# Side-chain chemistry of a minibinder against an SprT-like domain

A surface that mixes greasy helices with exposed loops poses a double problem: a binder must cover the nonpolar side chains without depriving nearby polar groups of hydrogen-bonding partners. This problem was examined for an SprT-like domain-containing protein and an 81-residue helical minibinder. Nothing was measured at the bench; all structures were computed, and each effect was judged from the predicted interface.

Target sequence: MSQILDKRFLRKLYDCYITLPPFCGWRMPPARKVTFEITDADDHYGLFIPYPMRIQITTQNDSFYLLCDTLLHEMVHLYLFYNGHTDYNQHGEKFKKLSAEVCDTLLLSHEHFG

Starting binder sequence: YYYRALAEVAKEIKKLLEKASKSNDELAKRFYKLFKFMAEHFFEEVKNGKGKNGEDVEKLIKFFRRKIKLFKRFLKKAEKQ

Computed backbone of the complex, before any changes:
């Protein structure tokens, strides 16, 4: 797993996802505006941080299936931030609604996405 | 048992990639790119021994069966216009 967890892999995956539903219908930043980072944190799987826009994926993502879900989760936070929602970093009503759309469209597990 | 299931998933992945490579539909082309990228990862994990224990194998199989289902849905939509 560690061999595939790198910034180029994350960027390629992001590039693919933003061209597919539901993200292709959302205003998403191009990959070049997002910094992809890998961290060794042990208390979370991913994090979205603005200023500049960064998506951090931790080494706890020890399988491809988990990595994909984590990236998609952070992409919902990114969307909310990029579109000016002040609650972008919370799992509130907007996040839950958009996450459900992602899960329904991409046939993800709602339980594992959160 | 799970060896057979992995072989079935690999066969289905290859079949769908071949079918999608022949499509002129834009959505099918976009999804082909993503699915091909994911499929390369699947084969690499199998080669690196990721499937040594039943739990990891089951999670890998479940993940790709879902992606196969998603891919079939998009490809079918592209064919129907």
């Amino acid at each position: 797993m560690s061999q595939i967890l790198d910034k180029r892999f994350l960027r390629k995956l992001y590039d693919c996802y933003i061209t597919l539903p539901p993200f292709c219908g959302w205003r998403m930043p191009p990959a070049r505006k997002v910094t992809f980072e890998i961290t060794d944190a042990d208390d979370h799987y991913g994090l979205f941080i603005p200023y500049p826009m960064r998506i951090q994926i931790t080494t706890q993502n020890d399988s491809f299936y988990l990595l994909c879900d984590t990236l998609l989760h952070e992409m919902v936070h990114l969307y909310l931030f990029y579109n000016g929602h002040t609650d972008y970093n919370q799992h509130g009503e907007k996040f839950k609604k958009l996450s459900a759309e992602v899960c329904d469209t991409l046939l993800l597990s709602h339980e594992h996405f959160g | 048992y799970y060896y057979r299931a992995l072989a079935e998933v690999a066969k289905e992945i290859k079949k769908l990639l071949e079918k999608a490579s022949k499509s002129n539909d834009e959505l099918a082309k976009r999804f082909y790119k993503l699915f091909k990228f994911m499929a390369e990862h699947f084969f690499e994990e199998v080669k690196n021994g990721k499937g040594k224990n039943g739990e990891d194998v089951e999670k890998l199989i479940k993940f790709f069966r879902r992606k196969i289902k998603l891919f079939k849905r998009f490809l079918k939509k592209a064919e129907k216009q």

The binder faced the target with its second and third helices. All mutations were in the binder, and each mutant was compared with the parent sequence, the best design at that point.

## L27E and R73M

Binder Leu27, in helix 2, rested on target Pro21, and Arg73, in helix 3, on target Leu107. The model suggested that L27E with R73M lowered affinity, and the pair was dropped. No reliable pose emerged, so the effects of adding one charge and removing another could not be separated.

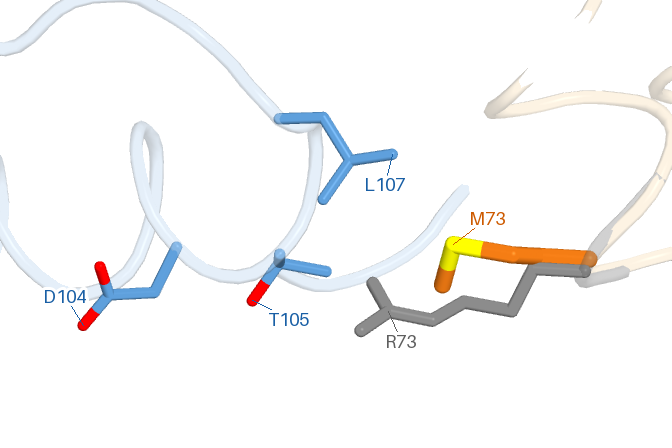
R73M beside target Asp104, Thr105 and Leu107, with the old side chain gray, the new one orange and target residues blue. Here and below, any dashes link polar atoms that lie close in one sampled model; the description keeps to bonds found in a majority of the models.

## L27E, K33R, F37P and L70I

Besides Leu27, this mutant altered binder Lys33, on target Cys16; Phe37, on target Phe9, Lys12 and Leu13; and Leu70, on target Leu106 and Leu107. If adopted, it was predicted to hold the target more weakly, and it was discarded. Its placement was uncertain, but proline lacks an amide hydrogen and may have distorted helix 2.

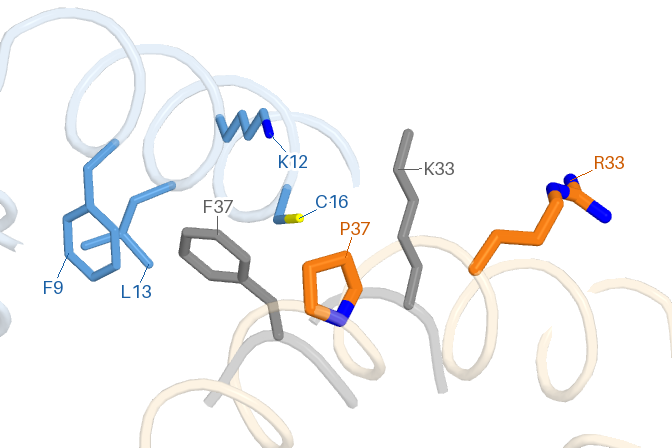
F37P and K33R, laid onto the earlier pose, near target Phe9, Lys12, Leu13 and Cys16.

## L27E, R30N and K59Q

L27E was next combined with changes at binder Arg30, hydrogen-bonded to the backbone of target Thr19, and Lys59, which lay against target Tyr65. Binding was expected to be about unchanged, and the parent sequence stayed. All these contacts survived, and Asn30 also reached target Leu20, suggesting that neither positive charge was essential.

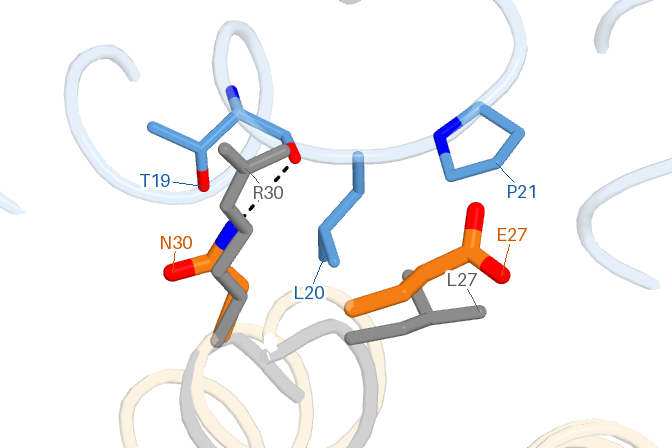
R30N and L27E with target Thr19, Leu20 and Pro21.

## L27F, F37N, R73K and F74L

Binder Leu27 and Phe74 both met target Pro21, while Phe37 covered the target's first helix and Arg73 its Leu107. Modelled affinity fell with these replacements, and none was kept. The complex could not be placed with confidence; losing aromatic surface at 37 and 74 was one possible cause.

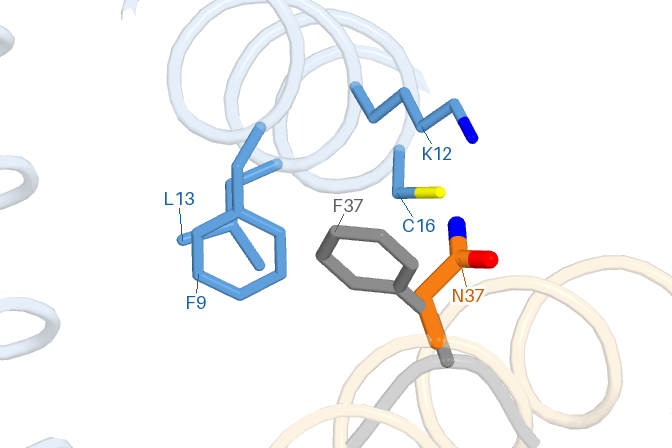
F37N with target Phe9, Lys12, Leu13 and Cys16.

## L60F and F63I

In binder helix 3, Leu60 had no lasting partner, whereas Phe63 packed against target Phe64, Tyr65 and Cys68. The mutant was predicted to grip more weakly and was set aside. No dependable pose was found, though a β-branched isoleucine would plausibly cover that patch less well than a ring.

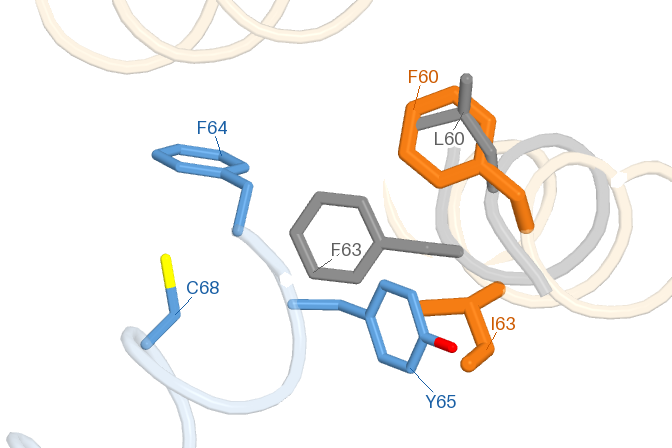
L60F and F63I near target Phe64, Tyr65 and Cys68.

## R30L and F37R

These mutations replaced the binder's hydrogen-bond donor to target Thr19 and its ring against target Phe9, Lys12 and Leu13. The expectation was weaker binding, so both were rejected. The geometry was unresolved, but leucine's side chain cannot hydrogen-bond, and arginine would bring positive charge near target Lys12.

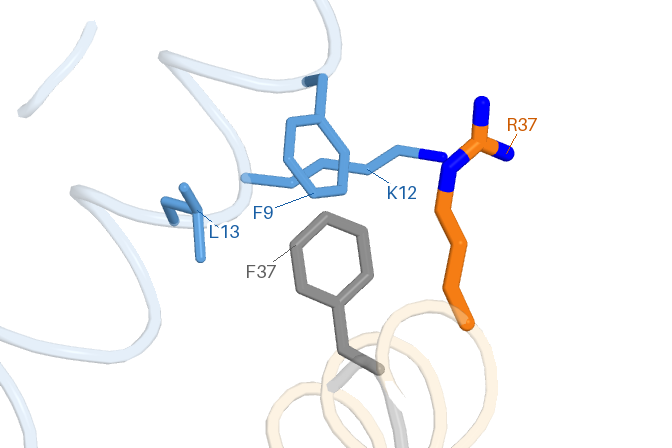
F37R with target Phe9, Lys12 and Leu13.

## K19E, K59R, K67Q and L70K

Binder Lys19, in helix 1, made no steady contact. Lys59 met target Tyr65, Lys67 grazed target Leu106 and Leu108, and Leu70 covered target Leu106 and Leu107. The model indicated reduced affinity, and the set was abandoned. Without a trustworthy pose, the charge placed among leucines by L70K remained only a suspect.

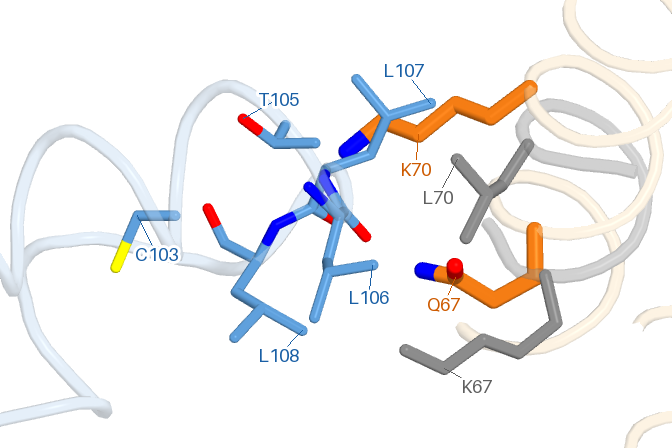
L70K and K67Q, laid onto the earlier pose, near target Leu106, Leu107 and Leu108.

## E45D, F63L and L70V

Each mutation shortened a binder side chain: Glu45, which brushed target Ile4; Phe63, on target Phe64, Tyr65 and Cys68; and Leu70, on target Leu106 and Leu107. A looser hold was predicted, and the parent sequence stood. Docking was inconclusive, although smaller nonpolar residues may have left gaps.

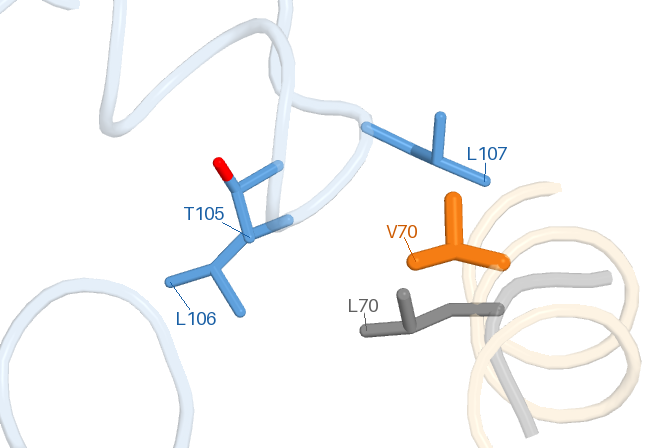
L70V, laid onto the earlier pose, with target Thr105, Leu106 and Leu107.

## R30K, E44I and L70T

Binder Arg30 bonded to target Thr19, Glu44 had no steady partner, and Leu70 lay on the target's leucine loop. These mutations were expected to weaken binding and were not retained. Again no convincing pose appeared; threonine was perhaps too small and polar to stand in for leucine.

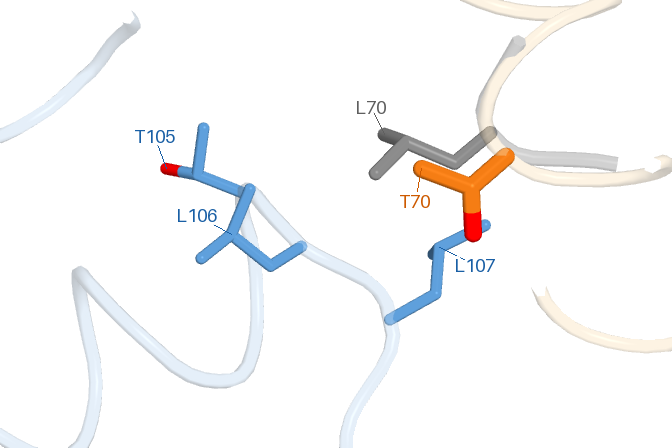
L70T with target Thr105, Leu106 and Leu107.

## N24K, L60D and K67Q

Neither binder Asn24, in a loop, nor Leu60 engaged the target consistently, and Lys67 only skimmed target Leu106 and Leu108. The model suggested far higher affinity, and this mutant became the parent sequence.

Asp60 packed against target Ser63 and Phe64 and hydrogen-bonded to the backbone of target Phe64 and Tyr65. Gln67 bonded to the backbone of target Leu106, while Lys24 stayed unengaged. Elsewhere, binder Met38 reached target Leu13, Phe42 took up target Phe64 as His41 left it, and Glu45 bonded to the backbone of target Ile4. A carboxylate suits exposed amide hydrogens at the start of a helix, so the new backbone bonds probably anchored the binder, although no mutation was tested alone.

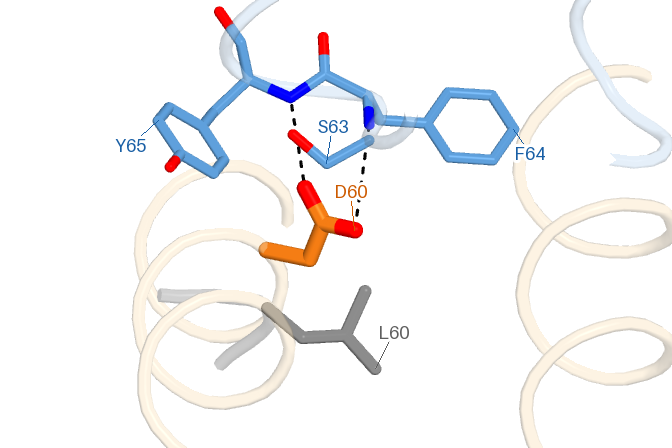
L60D with target Ser63, Phe64 and Tyr65.

## E45V and K59Q

Binder Glu45 now hydrogen-bonded to target Ser2 and the backbone of target Gln3 and Ile4, while Lys59 still met target Tyr65. The mutant was predicted to bind less tightly and was dropped. Val45 made no steady contact, whereas Gln59 kept its partner. Binder Asp56 gained target Ser63 but lost its bond to target Tyr65, and the recent Met38 and Phe42 contacts disappeared. K59Q had been tolerated earlier, so the missing carboxylate was the likelier cause.

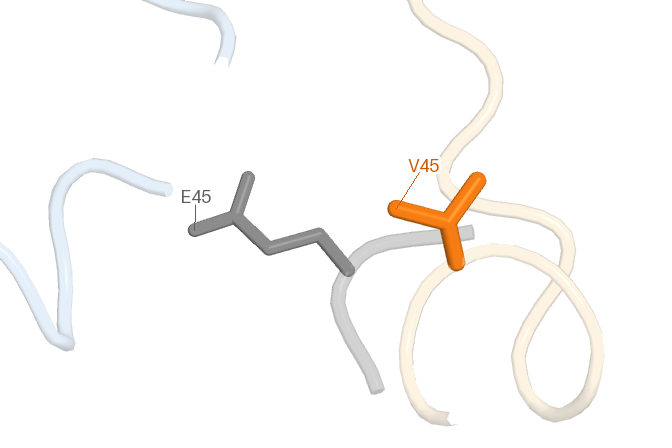
E45V, with the old binder laid onto the new pose and no target residue close enough to draw.

## R30N and H41N

In binder helix 2, Arg30 bonded to the backbone of target Thr19 and touched target Leu20, while His41 lay on target Phe9. The asparagine pair was expected to strengthen binding and was carried forward. Asn30 kept the Thr19 bond but not the Leu20 contact, and Asn41 stayed on Phe9. These contacts did not explain the gain.

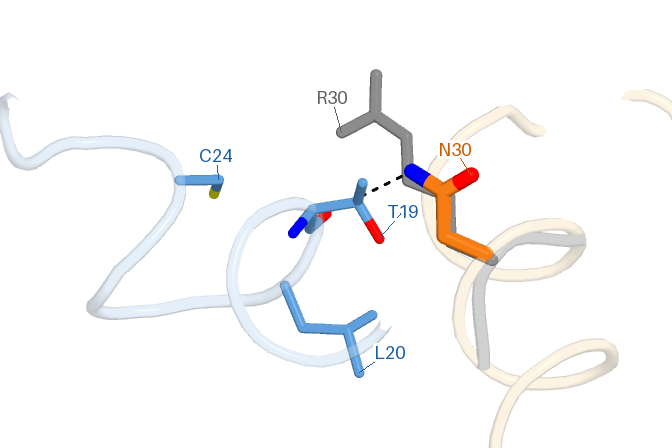
R30N with target Thr19, Leu20 and Cys24.

## K33E, M38F, E45N and F74Y

Binder Lys33 grazed target Cys16, Met38 packed against target Leu13 and Phe64, Glu45 held the target's N-terminus, and Phe74 met target Pro21. Modelled affinity declined, and the mutant was discarded. Glu33 remained peripheral and Tyr74 kept Pro21, but Phe38 traded Leu13 for target Cys68, and Asn45 disengaged. Binder Asp60 and Phe63 also lost packing. Asparagine, shorter and uncharged, probably could not replace glutamate, though the bulkier residue at 38 may have contributed.

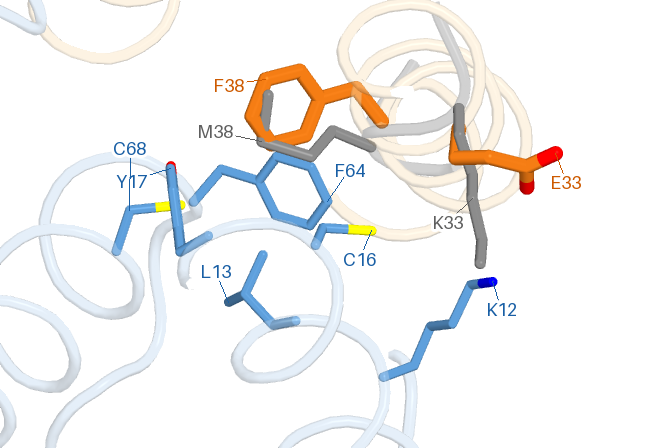
M38F and K33E near target Lys12, Leu13, Cys16, Phe64 and Cys68.

## G54D and K59Q

Binder Gly54, in helix 3, had no regular contact, and Lys59 rested on target Tyr65. The target was predicted to be held about equally tightly, so the parent sequence remained. Asp54 found no partner, Gln59 stayed on Tyr65, and binder Asp56 added a bond to target Ser63. Position 59 apparently contributed through packing rather than charge.

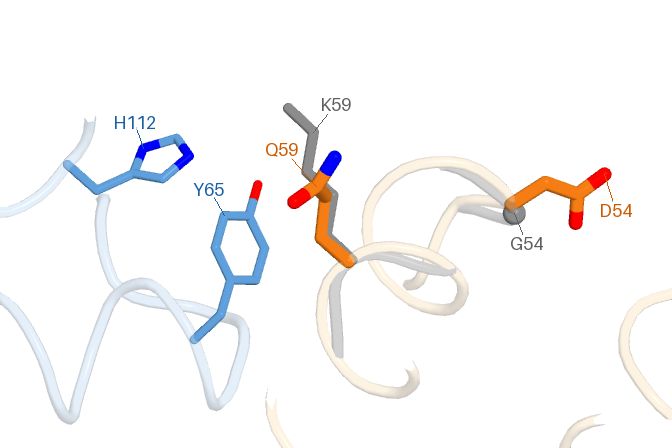
G54D and K59Q with target Tyr65 and His112.

## L27I, F37Y, N41Y and D56P

Binder Leu27 touched target Pro21, Phe37 target Phe9, Lys12 and Leu13, and Asn41 target Phe9. Asp56 hydrogen-bonded to target Tyr65 despite lying near the like-charged target Asp62. Binding was expected to be far weaker, and all were rejected.

Ile27 kept its contact, but Tyr37 left Phe9 and Leu13 for target Cys16, while Tyr41 spread over target Ile4, Phe9 and Phe64. Pro56 lost the Tyr65 bond, and binder Met38, Phe42 and Glu45 each lost interactions. The tyrosines may have crowded helix 2 out of position, or proline may have disturbed helix 3.

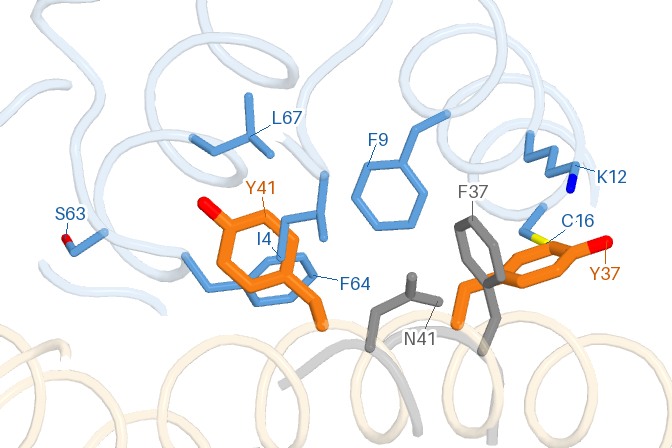
N41Y and F37Y near target Ile4, Phe9, Lys12, Cys16 and Phe64.

## F42Y, K50Y and G51Y

Binder Phe42 packed against target Phe64; in the following loop, Lys50 brushed target Met1 and Gly51 had no steady partner. The model gave the triple tyrosine mutant lower affinity, and it was not kept. Tyr42 retained Phe64, but the loop tyrosines made only glancing contacts, while binder Met38, Glu45 and Asp56 lost interactions with target Leu13, Ser2 and Tyr65, respectively. Added bulk, or the loss of a flexible glycine, may have unsettled the fit.

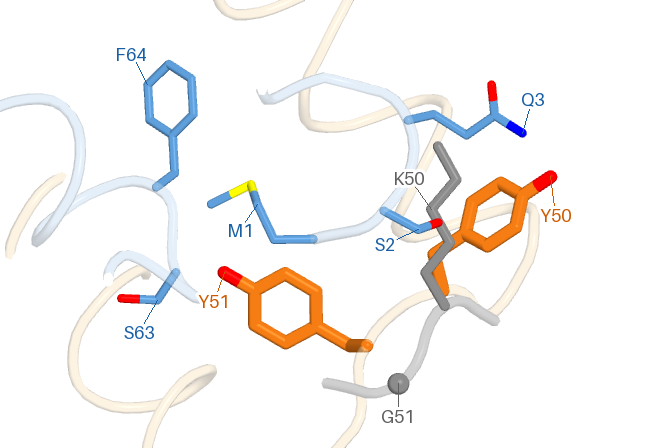
K50Y and G51Y near target Met1, Ser2, Gln3, Ser63 and Phe64.

## L27E, M38L, E44D and K50V

Binder Leu27 lay on target Pro21 and Met38 on target Leu13 and Phe64; Glu44 was unengaged, and Lys50 barely reached target Met1. A tighter hold was predicted, making this the new parent sequence. Leu38 added target Cys68 while keeping Leu13, which Phe38 had not managed, and binder Asn41 now touched target Phe64. Glu27 stayed on Pro21, and Asp44 and Val50 skimmed the target's N-terminus. A better fit at 38 was a plausible, though unisolated, explanation.

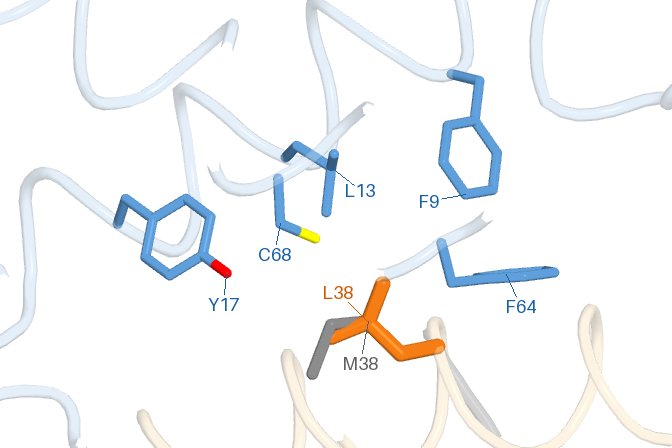
M38L among target Phe9, Leu13, Tyr17, Phe64 and Cys68.

## D56A and L70K

Binder Asp56 still bonded to target Tyr65 near target Asp62, and Leu70 covered target Leu106 and Leu107. The pair was expected to weaken binding greatly and was rejected. Ala56 lost the hydrogen bond, and Lys70 exchanged its packing for bonds to the backbone of target Asp104 and Leu107. Binder Asn41 gained a backbone bond to target Gln3, but Leu38, Lys59 and Arg66 lost interactions. The new bonds and relief of charge repulsion apparently could not repay these losses.

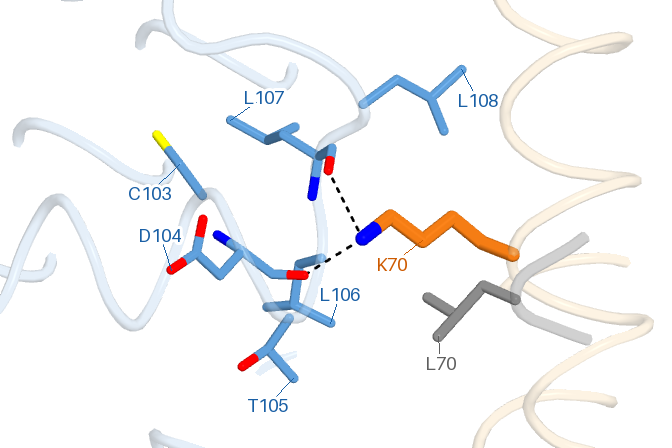
L70K beside target Asp104, Leu106 and Leu107.

## What the predictions favor

The best design carried N24K, L27E, R30N, M38L, H41N, E44D, K50V, L60D and K67Q. Its modelled interface was confident, and it was predicted to bind far better than the starting design.

Final binder sequence: YYYRALAEVAKEIKKLLEKASKSKDEEAKNFYKLFKFLAENFFDEVKNGVGKNGEDVEKDIKFFRRQIKLFKRFLKKAEKQ

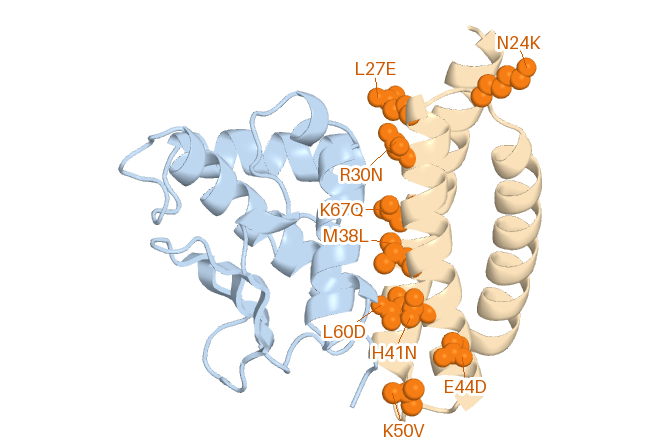
The final complex, with the target pale blue, the binder pale orange and side chains differing from the start as orange spheres.

The predictions favored a nonpolar core: binder Leu34, Phe37 and Leu38 along the target's first helix, Phe42 and Phe63 against target Phe64, and Leu70 on target Leu106 and Leu107. Every mutant altering 37, 63 or 70 was predicted to bind more weakly, although each carried other changes.

Around that core, they favored polar side chains that reached the target's backbone: binder Asp60 at target Phe64 and Tyr65, Gln67 at target Leu106, Glu45 at the target's N-terminus and Asn30 at target Thr19. Binder Asp56 appeared worth keeping for its bond to target Tyr65, despite the nearby negative charge. Positions 27 and 59 tolerated changes of charge, and 41 accommodated a small amide. The predictions argued against prolines in the contact helices, extra aromatic bulk at 38, 41 or the 50–51 loop, removal of the carboxylates at 45 and 56, and charged or smaller replacements for Phe37 and Leu70.